Editing a nanobody against a bacterial insulinase family protein

Target, a bacterial insulinase family protein or possibly one domain of it: MKFARTIRFDKSDLNIFPVAAEEGELALVGTFSFSNIQSQDLKGKVKQAFSNGFIGCSSFGYSTLVSLVKVNEDDLIKLKHNVGQYFIEHYGAPSKAIAEKAASEEINFMSDLCKDHELGSLLSVSREWSEEGIKERFRTLPKAESCAEQKIWTVVDED

Starting nanobody: EVQLVESGGGLVQPGGSLTLSCAASGFSFFLNDMAWYRQAPGKKRELVAGIVSDLTADYMDSVKGRFTISRDNAKNSVYLQMNSLRAEDTAVYYCATKPHSGNGMPRVWGQGTLVTVSS

The predicted pose of the binder on its target:
């Protein structure tokens, strides 16, 4: 089934996020990670994470880019347990059952997002805070040129 | 369906106390910041108190030390304990979410509960 992993073509994430994800982490959209902030707290690296970050689920750090990959059901079962534990530890989930249900919803959202794109495609996110809530937009990146020309990503044609 | 239902409003004398409750359903409550807002007649709706997770609360200046926000994630409920009430606290009080799960879920408001502080 299609899913996403964090990808990094250069070191920019290390400089713009409070915590940058490693390369190759299973990724979620990660909107939940902004549940603990107010609009006045959206400054500096926190604002960059809100504006442009996917969350990597090993470090729970942020990545500007994810790539579409193939995963098996065992990978997503392990991801559900890991994210569920993170919800218990950092978000006050009241039980394992409730935490894992919420984790499944986040995983399903990411999986549904990935269905519309081809393997190897690159995705980015942009977020805006509004009085009506968080608005998110997702975009595919154009096909990459050769690395000798210092292109910083690989793009799979989705047309 | 996402729902927030407030209760506990009523008529109280100055210096009195009330506890407002908000029962939530239809979403992952523990992932959402919760807040109480109020709106007096002819005024804009204003933030009274907010709570992020179980641990961090924030208050407007005029209610600090008098009001306490709390939540119970197991009961999907948020509370506002209001002490030392003043006539200026008279308003309709609304429970609200701050959306934070993916999918662009909008802020949800409760129906409101009226608090009247008068002699």
């Amino acid at each position: 089934m299609k899913f996403a992993r964090t990808i990094r073509f250069d070191k920019s994430d290390l400089n713009i996020f409070p915590v940058a994800a490693e390369e190759g982490e299973l990724a979620l959209v990660g909107t939940f990670s902004f549940s603990n902030i107010q609009s006045q707290d959206l400054k500096g690296k926190v604002k960059q994470a809100f504006s442009n970050g996917f969350i990597g689920c090993s470090s729970f750090g942020y990545s500007t880019l994810v790539s579409l990959v193939k995963v098996n059901e065992d990978d997503l079962i392990k991801l559900k347990h890991n994210v569920g534990q993170y919800f218990i530890e950092h978000y006050g989930a009241p039980s394992k059952a409730i935490a894992e249900k919420a984790a499944s919803e986040e995983i399903n959202f990411m999986s549904d997002l990935c269905k519309d794109h081809e393997l190897g495609s690159l995705l980015s996110v942009s977020r805006e805070w509004s009085e009506e809530g968080i608005k998110e937009r997702f975009r595919t990146l154009p096909k990459a040129e050769s690395c000798a020309e210092q292109k910083i990503w690989t793009v799979v044609d989705e047309d | 369906e996402v729902q927030l239902v407030e209760s506990g409003g009523g008529l109280v004398q100055p210096g009195g106390s009330l506890t407002l409750s908000c029962a939530a359903s239809g979403f992952s409550f523990f992932l959402n910041d919760m807040a109480w807002y109020r709106q007096a007649p002819g005024k804009k709706r204003e933030l009274v108190a907010g709570i992020v997770s179980d641990l961090t609360a924030d208050y407007m200046d005029s209610v600090k030390g008098r009001f306490t926000i709390s939540r119970d994630n197991a009961k999907n409920s948020v509370y506002l304990q209001m002490n030392s009430l003043r006539a200026e606290d008279t308003a309709v009080y609304y429970c609200a979410t701050k959306p934070h799960s993916g999918n662009g879920m909008p802020r949800v408001w409760g129906q409101g509960t009226l608090v009247t502080v008068s002699s």

The site combined a largely helical, hydrophobic patch around target F32, F87 and Y91, a polar loop carrying S35, N36 and Q38, and the strands and turn from W129 to F138. At the start, binder F30 and L31 in CDR1 rested on the patch, while binder S28 hydrogen-bonded to target E105. CDR2 met the polar loop, and CDR3 reached the strands.

Residues are numbered sequentially along each chain, not by an antibody scheme, and all edits were to the binder. The structures and effects described here are a model's predictions, plausible but untested by experiment.

Round 1 made L31T/D58N, in CDR1 and CDR2, and was predicted to diminish binding greatly. Binder L31 had nestled against target F32, F87 and Y91, whereas binder D58 had no lasting contact. The variant could not be placed reliably, so its contacts are unknown. A small, polar threonine may have suited the aromatic patch poorly. The start remained the running best.

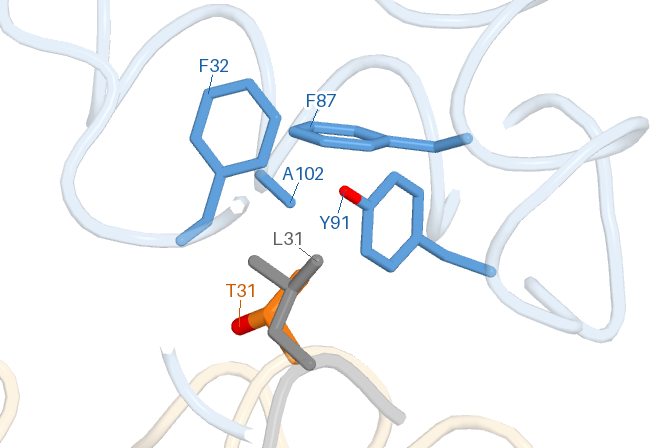
Binder L31T, with the old side chain in gray, the new one in orange, and target F32, F87, Y91 and A102 in blue. Only one of the repeated predictions is pictured each time, with dashes for its possible hydrogen bonds; the text counts only contacts that most of the models share.

Round 2 combined N32Y/D33R/M105L, in CDR1 and CDR3, giving a design more likely to bind, by the model. Binder Y32 now grazed target S35, binder R33 stayed only loosely engaged with the polar loop, and position 105 lost its faint contacts. Elsewhere, binder S53 gained a backbone hydrogen bond to target N36 and packing against target Y91. The benefit may therefore have been indirect. All three edits were carried forward.

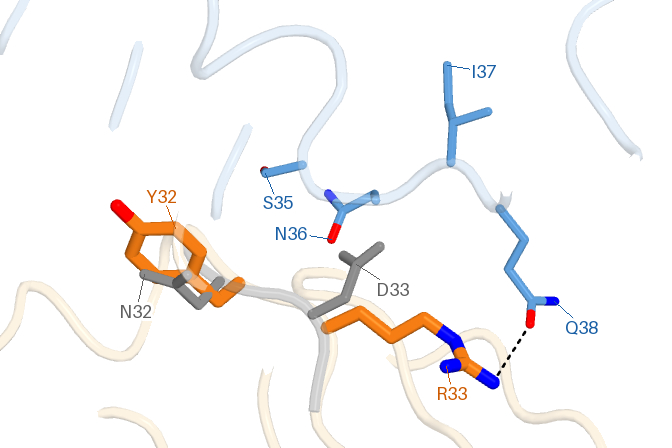
Binder D33R and N32Y beside target S35, N36, I37 and Q38.

In round 3, Y32H/V52T/N103T, one edit in each CDR, was predicted to diminish binding. Binder H32 lost the light touch on target S35, binder T52 still lay against target N36, and binder T103 only brushed target F109 and E136. Binder K98 also lost its packing on target W129. These small changes did not clearly explain the result, and the edits were dropped.

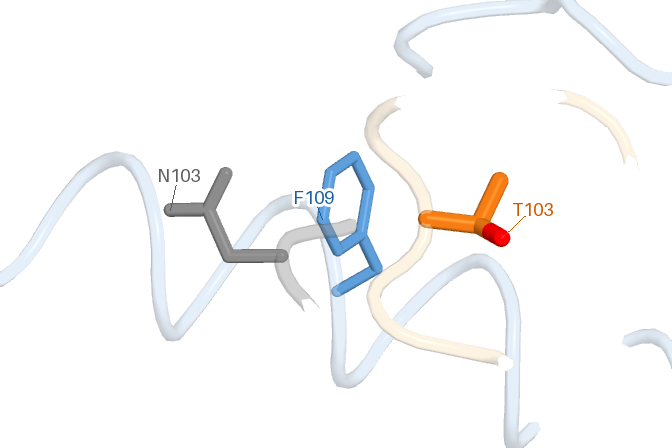
Binder N103T near target F109, with the old binder laid onto the new pose.

Round 4 introduced D54I/L55G in CDR2 and was predicted to boost binding greatly. Neither old residue had held a steady contact. Binder I54 now packed against target Y91, whose ring plausibly favored a hydrocarbon neighbor over a carboxylate. Binder G55 made no stable contact, though its flexibility may have helped the loop settle. The backbones of binder L31 and R33 also gained hydrogen bonds to the polar loop. This became the running best.

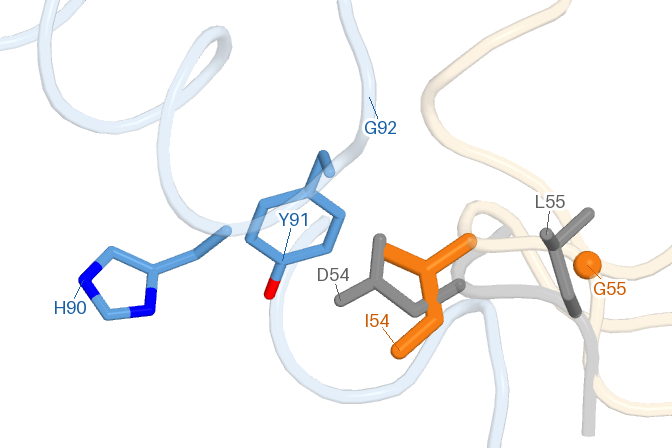
Binder D54I and L55G beside target H90, Y91 and G92.

With K98D/N103M in CDR3, round 5 left the nanobody less likely to bind, by the model. Position 98 skimmed target W129 and G133 both before and after. Backbone hydrogen bonds disappeared between binder position 103 and target E136, and between binder L105 and target I134. Either edit could have disturbed this pairing, the aspartate perhaps by bringing negative charge near target E132. Neither was kept.

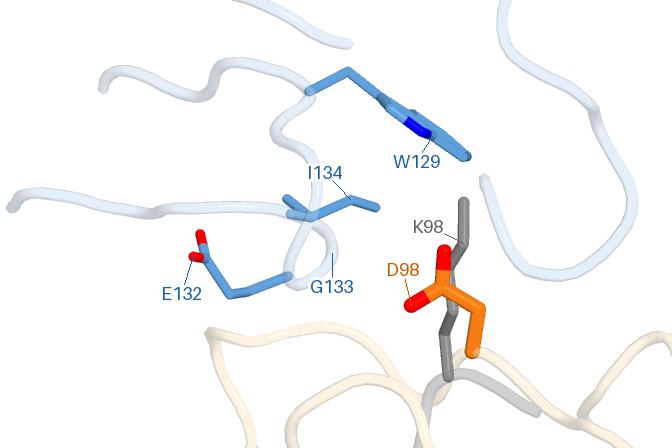
Binder K98D near target W129, E132, G133 and I134.

Round 6 tried S28F/S53N, in CDR1 and CDR2, and predicted binding diminished sharply. Binder F28 traded serine's hydrogen bond to target E105 for packing along that helix, while binder N53 hydrogen-bonded to target S35, N36 and Y91. The pose shifted, however, and binder L31 lost its packing against target F32 and Y91. The new contacts apparently came at the expense of more valuable ones, and the running best stood.

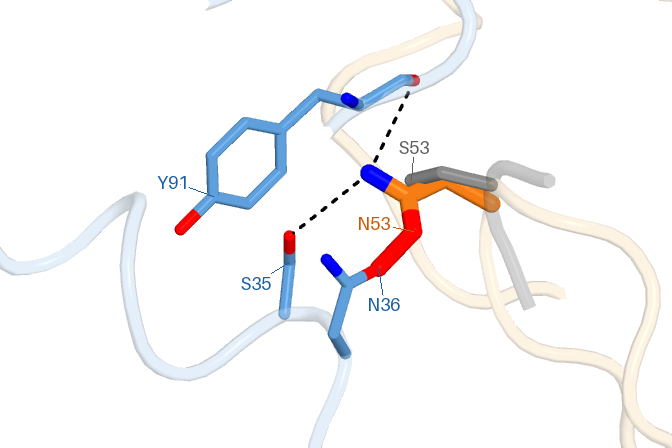
Binder S53N among target S35, N36 and Y91.

The CDR1 edits of round 7, L31M/R33L, made binding far less likely, by the model. Binder R33 had hydrogen-bonded to target S35, N36 and Q38, but leucine hardly reached that loop and had no polar side chain to offer it. Binder M31 kept target F32 and F87 but lost Y91. Both changes may have contributed, and both were discarded.

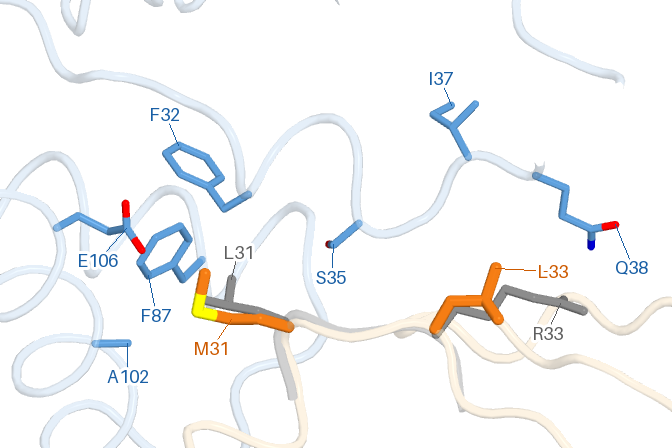
Binder L31M and R33L with target residues including F32, S35, Q38 and F87.

Round 8 made the single CDR3 edit P106V, which was predicted to boost binding. Proline had grazed target E132, G133 and I134, and valine grazed only E132, but neighboring binder R107 gained packing against that glutamate. Removing proline's ring constraint may have let the loop fit the target's turn better. V106 joined the running best.

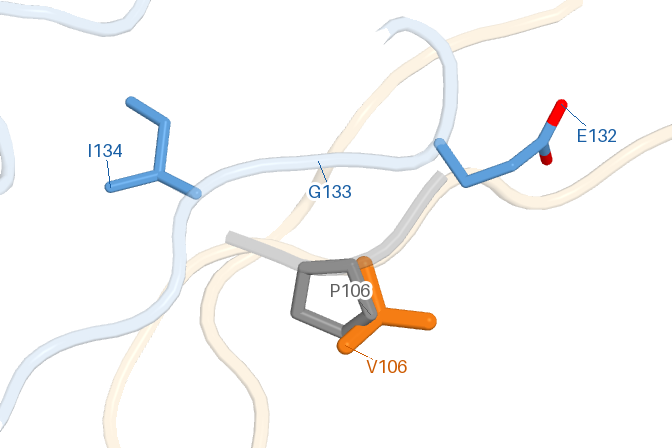
Binder P106V beside target E132, G133 and I134.

In round 9, L31V/I54V left predicted binding about the same. Binder V31 lost target Y91 but retained F32, F87 and its backbone bonds to the polar loop, while binder V54 still met target Y91. Somewhat smaller aliphatic side chains thus seemed tolerable as a pair. The running best was unchanged.

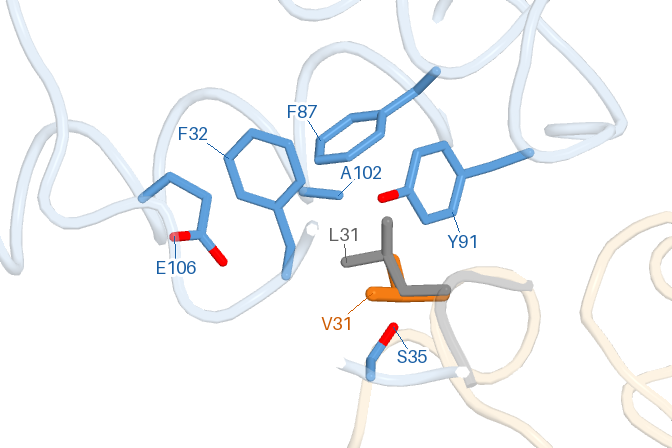
Binder L31V with target residues including F32, S35, F87 and Y91.

Round 10 brought L31I/Y32F/G104R, a variant less likely to bind, by the model. Both edited CDR1 residues preserved their contacts. In CDR3, binder G104 had lightly touched target T31, I134 and E136. Arginine instead leaned on target K135, and binder N103 lost its backbone bond to target E136. Glycine may have allowed a loop shape that arginine did not, though that edit was not isolated. The variant was set aside.

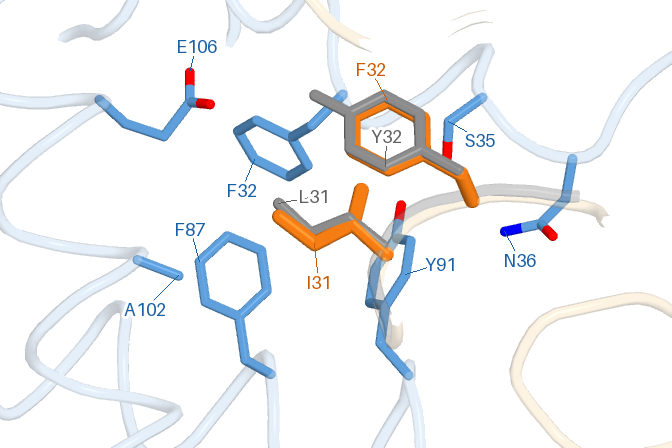
Binder L31I and Y32F with target residues including F32, S35, N36, F87 and Y91.

For round 11, L31A/L105W was predicted to diminish binding severely. Binder A31 lost all of leucine's packing on the aromatic patch, along with the backbone bond to target N36. Binder W105 kept the old contacts and added target F34. Alanine was probably too short to fill the patch, although the bulky tryptophan may also have strained CDR3, where K98 and R107 lost packing. Both leucines stayed.

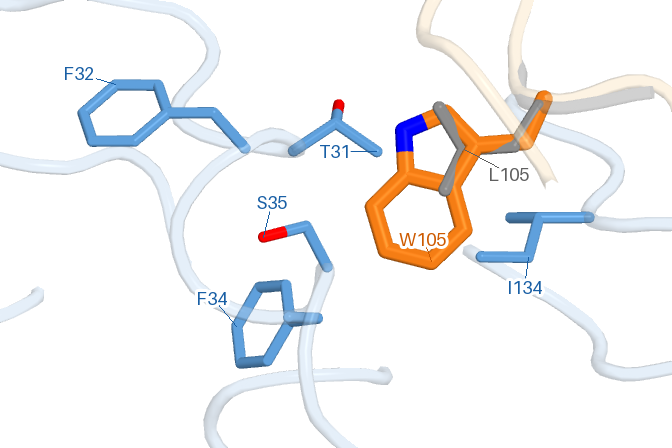
Binder L105W among target T31, F32, F34, S35 and I134.

Round 12 applied F30Y/Y32T/R107G, and the model made this variant far less likely to bind. Binder Y30 kept most of its hydrophobic neighbors but lost target A102, and binder T32 merely brushed target S35, where tyrosine had packed. Binder G107 retained the backbone bond to target E132 but could not supply arginine's salt bridge or packing. The cost could not be assigned to one edit, and none was retained.

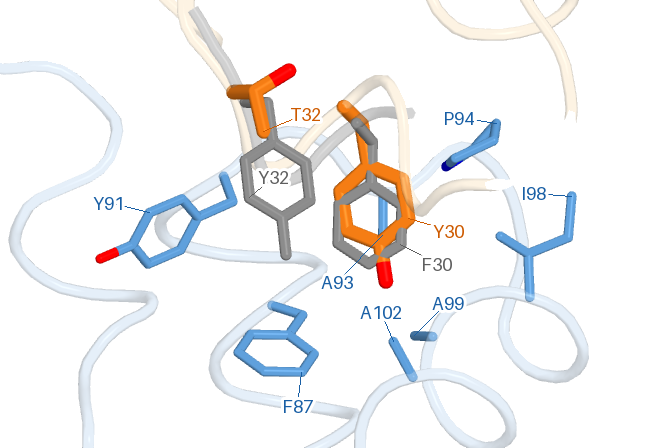
Binder F30Y and Y32T with target residues including F87, Y91, P94, I98 and A102.

Round 13 paired L31V/G104Y and was predicted to diminish binding. This time binder V31 lost target F87. Binder Y104 lay against target K135, as arginine had, while binder L105 lost its packing on target S35. Since V31 was tolerated in round 9, replacing the glycine was the likelier cause, though not a proven one. The running best held.

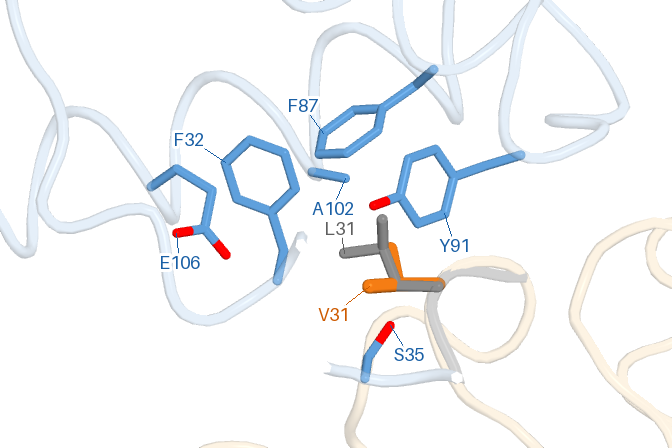
Binder L31V near target F32, S35, F87, Y91, A102 and E106.

After F30G/L31Y/G104K in round 14, binding was far less likely, by the model, and no dependable pose emerged. Binder F30 had spanned the hydrophobic surface formed by target F87, Y91 to P94, I98 and A102. Glycine removed that ring, tyrosine may have crowded the space beside it, and lysine replaced the flexible CDR3 glycine. Any of these could have hurt, and all were dropped.

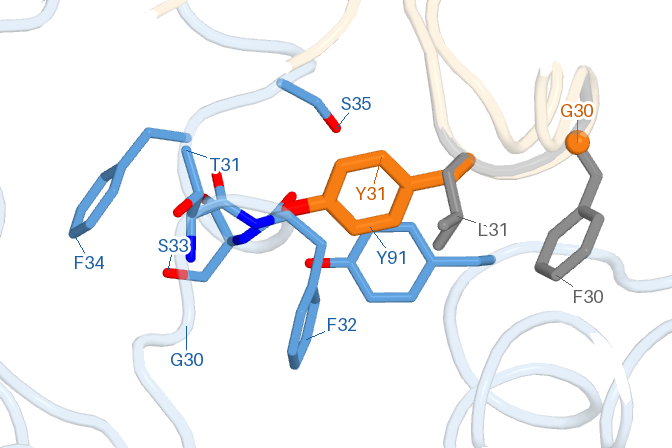
Binder L31Y and F30G near target G30 to S35 and Y91, with the variant laid onto the earlier design's pose.

Round 15 tested S28W/S53Y, which was predicted to diminish binding greatly. Binder W28 packed along the helix and still hydrogen-bonded to target E105, but binder Y53 lost serine's bonds to target N36. The pose moved, and binder I54 came away from target Y91. As in round 6, enlarging both serines seemed to displace the nanobody, so the edits were not kept.

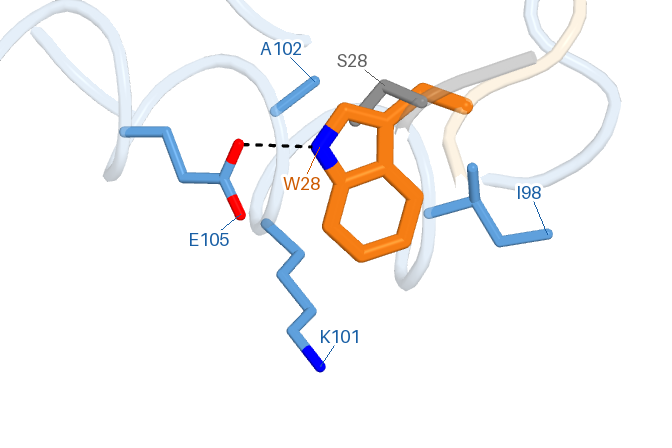
Binder S28W beside target I98, K101, A102 and E105.

The best design overall came from round 8 and carried N32Y/D33R/D54I/L55G/M105L/P106V. By the model, it was far more likely to bind than the start, and its interface was predicted with confidence.

Final nanobody: EVQLVESGGGLVQPGGSLTLSCAASGFSFFLYRMAWYRQAPGKKRELVAGIVSIGTADYMDSVKGRFTISRDNAKNSVYLQMNSLRAEDTAVYYCATKPHSGNGLVRVWGQGTLVTVSS

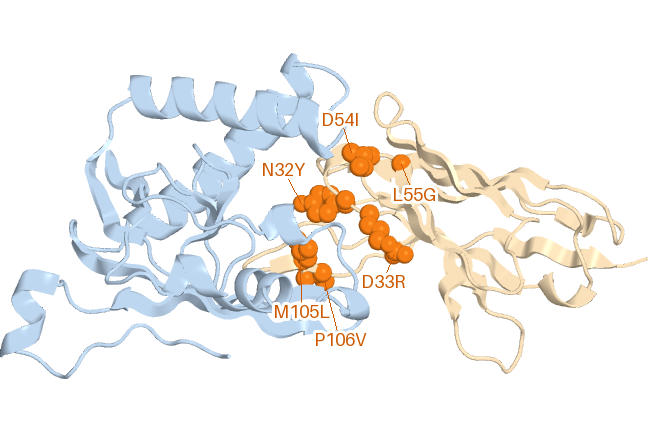
The final complex, with the target in pale blue, the binder in pale orange and side chains that differ from the start as orange spheres.

The predictions favored a binder that covered the target's hydrophobic patch with phenylalanine at position 30 and branched aliphatic side chains at 31 and 54. They favored binder Y32 resting against the polar loop, with R33 and S53 hydrogen-bonding to it, and a small hydrogen-bonding residue at 28 facing target E105. In CDR3, they favored backbone pairing from binder N103, L105 and R107 to target E136, I134 and E132, with glycine at 104, valine over proline at 106, and arginine's positive charge at 107. Although most edits were judged in groups, the predictions argued against enlarging both serines, placing tiny, polar or bulky residues at 31, replacing G104, or giving up either interface arginine. Added contacts did not compensate when the binder shifted on the hydrophobic patch.